A helical minibinder for Aspergillus translationally-controlled tumor protein

How can a small protein cover greasy side chains that lie among charged ones, without burying a charge that has no partner? That is the problem posed by this site on the translationally-controlled tumor protein homolog from Aspergillus. Its helices present W147, Y151 and Y154 near several glutamates, while its loops offer M1, L17, P33 and backbone groups available for hydrogen bonds.

Target sequence: MYVYKDVLTGAKLFVDLSPITEVDGFVYEVECPKEVDILETFNLQPVEMDKDSYHNYTRKYLRHLSHHLLSKSDNREEVLAFGKSFDAYVKDKVLPHFDDFEPVWFKGESKMVLLIGKRDDGTLYLKYWKHGLEREEVEEENERDEWEFKYGKYGSHHEEEEDDDDDEN

Starting binder sequence: QKESEESESKEEKRRQLLELEIMMKKAKKKADKVVKKFKGSKNEEERKEYRKMMRDLKNEYFSLLDMMRQLRSQ

Predicted structure:
Amino acid sequence: MYVYKDVLTGAKLFVDLSPITEVDGFVYEVECPKEVDILETFNLQPVEMDKDSYHNYTRKYLRHLSHHLLSKSDNREEVLAFGKSFDAYVKDKVLPHFDDFEPVWFKGESKMVLLIGKRDDGTLYLKYWKHGLEREEVEEENERDEWEFKYGKYGSHHEEEEDDDDDEN
Amino acid sequence: QKESEESESKEEKRRQLLELEIMMKKAKKKADKVVKKFKGSKNEEERKEYRKMMRDLKNEYFSLLDMMRQLRSQ
């Protein structure tokens, strides 16, 4: 079981519980099962964004993504070529059909604007930018460590008891 | 017939997995709210109740994670 995280923020965007399809070398499409609320299930909110605003935001996103990829890659020419190909893909394959999609934000910290699309059979799906994702295996020990880091002191008897005893005298 | 039942079973399994994930996310949202309430409280009895709530939410979260992992492994 794998979680997919935003490479720029570390936010956990989705878990591989639904079919994932790579499309055109740039996109992961994640299907939403029938009768499932896609906004609630994927923790999304609609965004008011027209075609030009989406394009401008996506170019800014590409700059942040490219800087991140350049910092991590041994092949700088490949990352720069990716940036040109990504920009062309958005212009040629996404923007002409923008009105067929609903733009949405992840309700957590993420830099990615997502698109909700609809298959011919009525199935809804999400478009994620492949290169903006990193996957990580979900392990219970790691999940427990993260819980203790974030919430542990708010559920501990140990810290509360020490504080009370120390102040008695 | 048989394959139709298997397809419906796989679809139902996916719905159940996604529902468990939603419940886990809701448990974390509740945990975040408890942190805010704890930080805003000066009453030791309230803080004690918030600590208990946090421990219960931890148990709920990891029970849901375990259910999800078991269901996915089937």

Every structure and binding effect here, however plausible, is computed and not measured. The binder has two helices and 74 residues. Each mutant carries one replacement and is compared with the running best, initially the starting design.

Binder E11, in the first helix, only grazes target P33 and K34. What does E11W do? Predicted affinity is about the same, and the replacement is not kept. The indole rests against target P33, but a contact at the rim probably buries too little surface to matter.

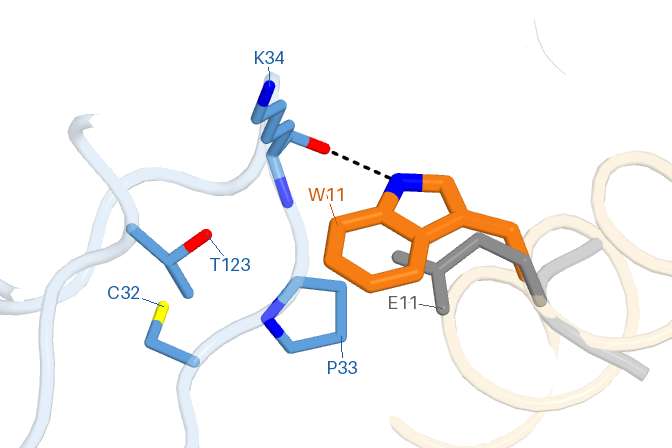
E11W near target P33 and K34, with the old side chain gray, the new one orange and target residues blue. Each close-up shows one of several predicted models, with close polar atoms joined by dashes; the text follows the consensus of the predictions, so the two can differ.

Binder A31, farther along that helix, lies against target W147 and Y151. How does A31W fare? It is expected to hurt greatly and is dropped. No reliable bound arrangement emerges, so there are no new contacts to read. The likely difficulty is fitting an indole into space that a methyl group occupies.

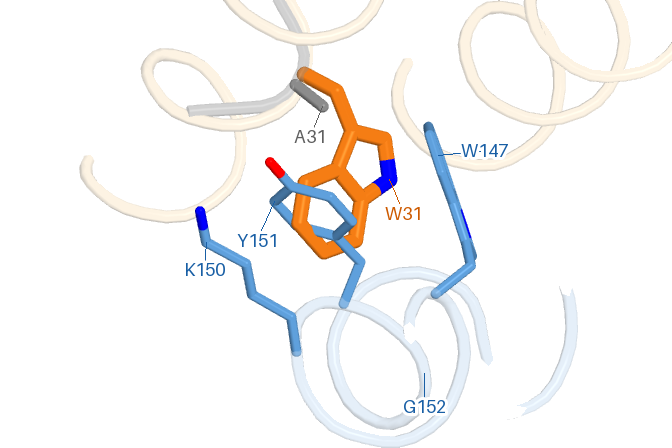
A31W laid onto the earlier design's pose, beside target W147, K150 and Y151.

What about A31R, which gives those same target rings a flexible, charged neighbor? This too is computed to be strongly unfavorable and is discarded. Again the binder cannot be placed with confidence. Arginine and tryptophan can both interact well with aromatic rings, so their shared bulk is the probable cause.

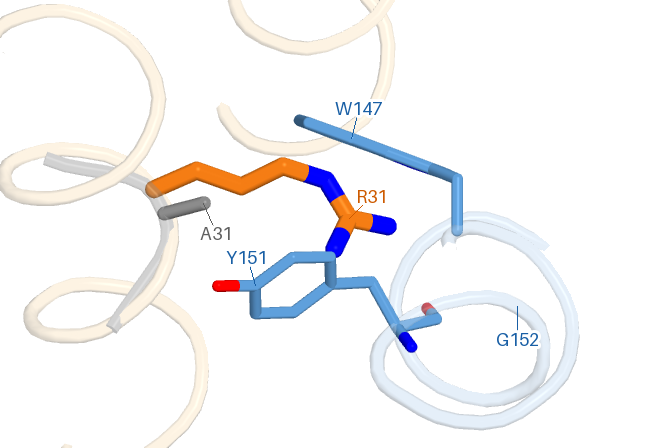
A31R laid onto the earlier design's pose, beside target W147 and Y151.

In the second helix, binder K58 touches target W147 and forms a salt bridge with E148, close to the like charge of R144. What follows from K58I? Predicted affinity is much lower, so lysine stays. Isoleucine contacts target W147 and Y151, but the salt bridge goes, and binder L57 loses touch with W147. Lysine probably suits this spot because its carbon chain can cover the ring while its tip reaches the acid.

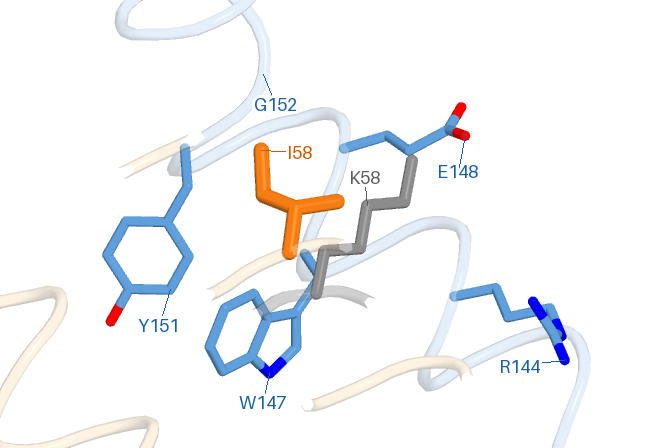
K58I among target R144, W147, E148 and Y151.

Binder K25, in the first helix, donates a hydrogen bond to the backbone of target T41. What is the effect of K25I? It is expected to hurt and is not adopted. Isoleucine scarcely reaches T41 and has no side-chain donor, which likely explains the loss. The distant salt bridge from binder R72 to target D16 also disappears.

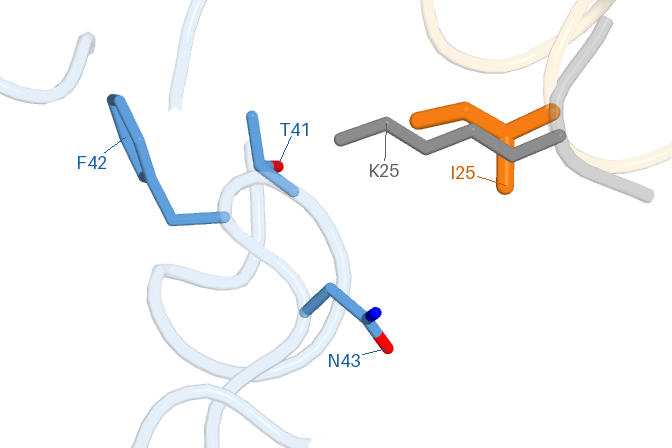
K25I beside target T41, F42 and N43.

Binder R55, in the second helix, rests on the target loop at G155 and H157. How does R55H compare? Predicted affinity hardly moves, and the running best stands. Histidine touches target S156 instead, while binder R51 gains a hydrogen bond to the backbone of target K153. One loop contact seems about as useful as another.

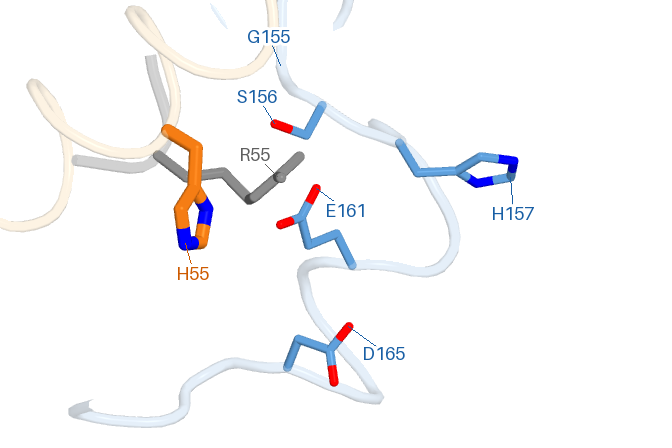
R55H near target G155, S156 and H157.

Binder F38, in the first helix, meets the ring of target Y154. What happens with F38L? The replacement is computed to be unfavorable and is set aside. Leucine still touches Y154, but binder M54 and F62 lose contacts with target G155 and E143, and new salt bridges elsewhere do not compensate. A flat aromatic face may seat this end of the binder better than a branched chain.

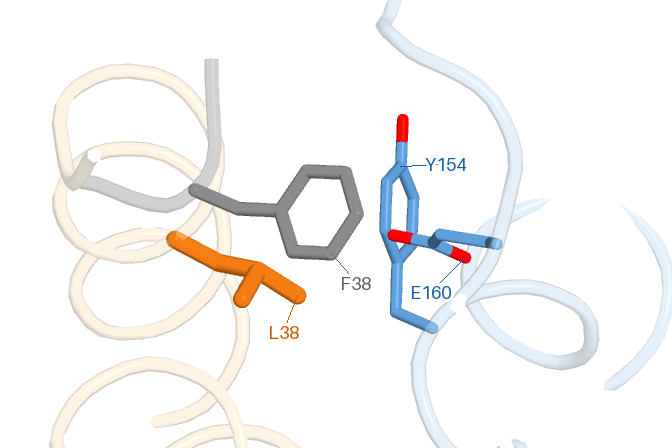
F38L beside target Y154.

Back at binder R55, against target G155 and H157, what does R55Y bring? No real change in affinity is predicted, so arginine remains. Like histidine, tyrosine settles against target S156. Similar results from such different side chains suggest a tolerant position.

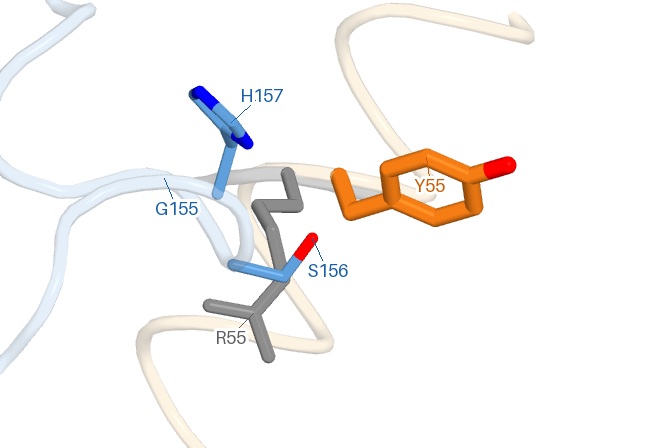
R55Y near target G155, S156 and H157.

Binder L57, in the second helix, lies against target W147. What comes of L57V, one carbon smaller? Predicted affinity is far lower, and leucine is retained. Valine still touches W147, although binder K39 loses target Y154 and binder F62 loses target E143. The contacts do not fully explain so large an effect. Valine's shorter reach and weaker preference for helices may both contribute.

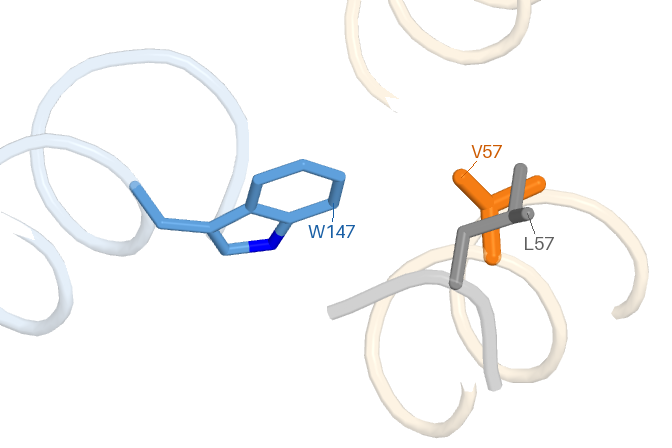
L57V beside target W147.

Binder L65, two turns on, spans target E140 and E143. What does the same substitution do here, as L65V? It is expected to hurt, though less severely, and is left behind. Valine reaches only E140, and binder M68 and R72 lose their contact with target L17 and hydrogen bond to D16, respectively. Leucine probably covers the glutamates' carbon stems better and steadies this end of the helix.

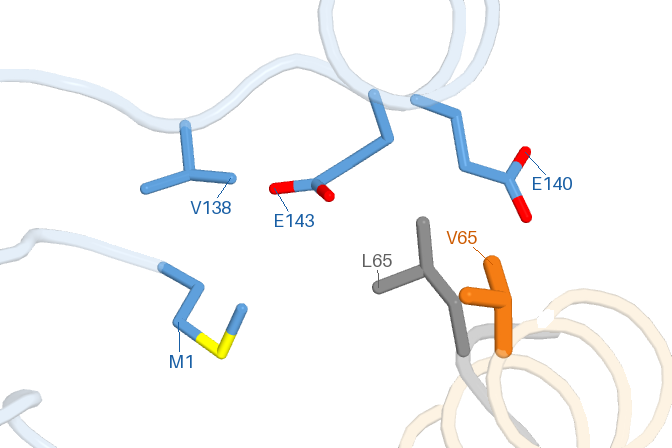
L65V near target M1, V138, E140 and E143.

Nearby, binder M68 nestles against target M1 and L17. How does M68K fare? Predicted affinity is much lower, so methionine stays. Lysine leaves both partners to touch target E140 and form a salt bridge with E143, and several first-helix contacts vanish. The new charge pair apparently cannot repay the lost hydrophobic packing.

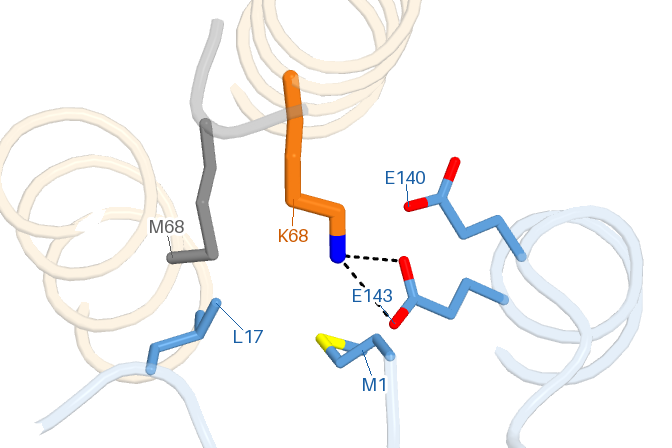
M68K among target M1, L17, E140 and E143.

Binder E21, in the first helix, sits against target V15 and L17. What is the result of E21N? Predicted affinity is higher, and this mutant becomes the running best. Asparagine keeps only the L17 contact, while binder K28 gains one with target W147. The benefit may come from removing a charge beside nonpolar side chains, where shedding water is costly.

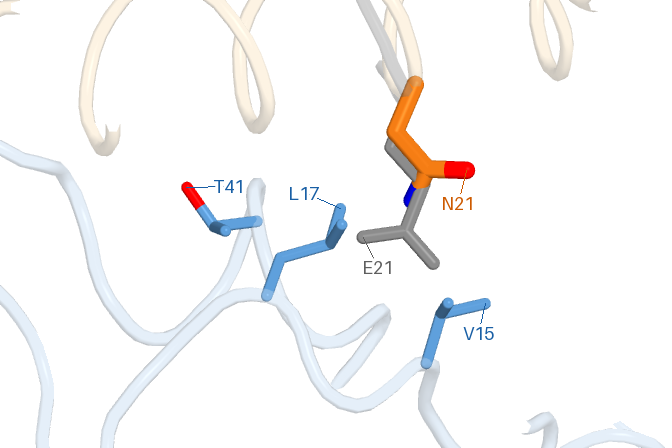
E21N beside target V15, L17 and T41.

With N21 in place, binder K25 still hydrogen-bonds to the backbone of target T41. What does K25R do? It is expected to help, and the mutant carrying both N21 and R25 becomes the running best. Arginine bonds to the backbones of target E40 and T41 and leans on N43, while binder R15 gains a bond to the backbone of target K34. The broad guanidinium group can serve neighboring carbonyls at once, which fits the order predicted here: arginine, then lysine, then isoleucine.

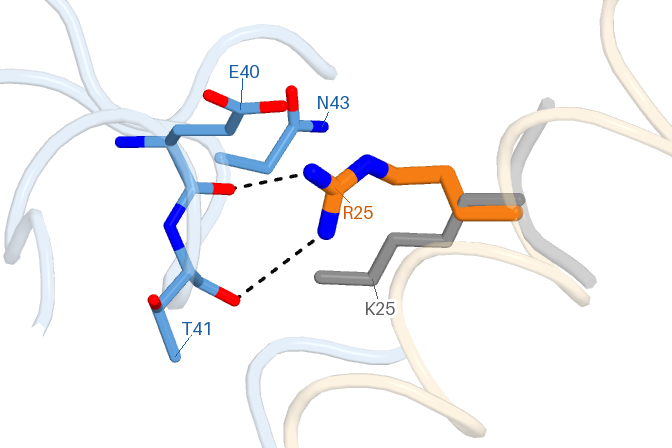
K25R beside target E40, T41 and N43.

Binder K39, in the first helix, lies along target Y154. How does K39N compare? It is computed to be roughly neutral and is not carried forward. Asparagine keeps the contact and adds a hydrogen bond to Y154, but binder R69 loses its salt bridge with target E140. The new bond may merely replace one made to water.

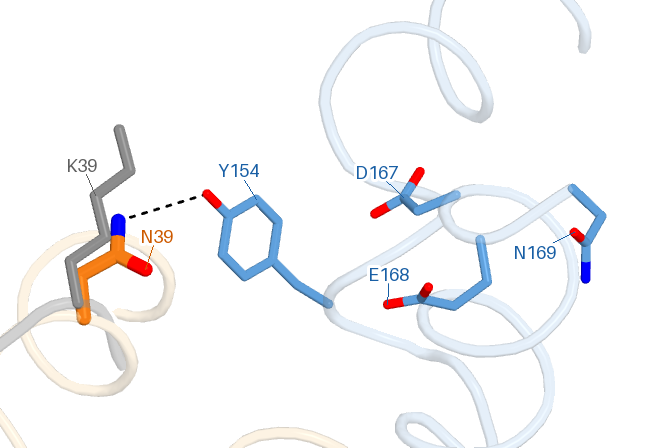
K39N near target Y154.

Binder M68 adjoins target M1 and L17 in the running best. What about M68L? Predicted affinity is essentially unchanged, and methionine is kept. Leucine holds both contacts, though the bridge from binder R69 to target E140 again goes. Taken with the lysine mutant, this suggests that nonpolar character matters more here than exact shape.

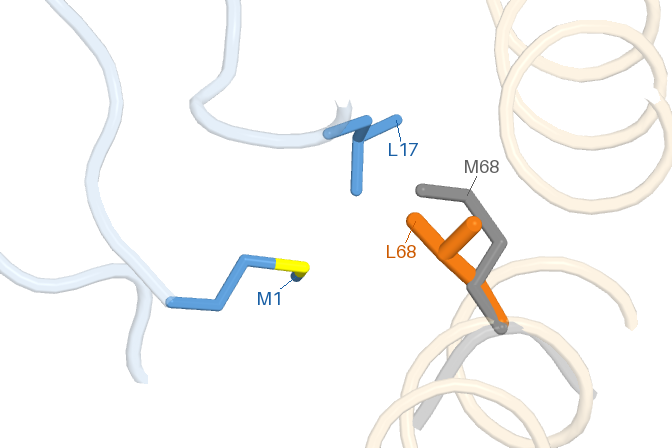
M68L beside target M1 and L17.

Binder F38 still faces target Y154. What does an added hydroxyl do, in F38Y? It is expected neither to help nor to hurt, so the running best is unchanged. Tyrosine preserves the ring contact, and binder R69 trades its bridge with target E140 for a hydrogen bond to the backbone of V138. Since leucine does worse here, the ring is probably what counts.

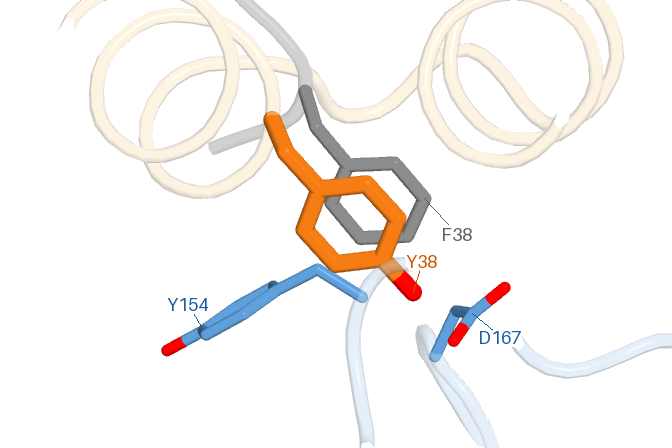
F38Y beside target Y154.

The best design overall carries E21N and K25R. Its predicted affinity is much higher than that of the starting design, and its interface is modelled with confidence.

Final binder sequence: QKESEESESKEEKRRQLLELNIMMRKAKKKADKVVKKFKGSKNEEERKEYRKMMRDLKNEYFSLLDMMRQLRSQ

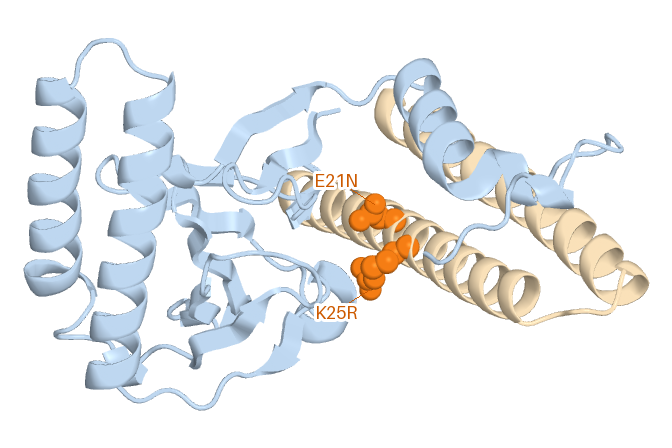
The whole final complex, with the target pale blue, the binder pale orange and the side chains at binder positions 21 and 25 as orange spheres.

What, then, does this target want? Around its W147, Y151 and Y154, the predictions favor a close fit: a small alanine at binder position 31, an aromatic ring at 38, leucine at 57, and at 58 a lysine that reaches target E148. They favor leucine at binder position 65 over target E140 and E143, and methionine or leucine at 68 against target M1 and L17. They also favor neutral asparagine over glutamate at binder position 21, and arginine at 25 to bond with the backbone of target E40 and T41.

Binder positions 11, 39 and 55 appear tolerant of the replacements tried. The predictions argue against bulk at 31, valine at 57 or 65, leucine at 38, a charge at 68, and exchanging the long, positively charged side chains at 25 and 58 for isoleucine.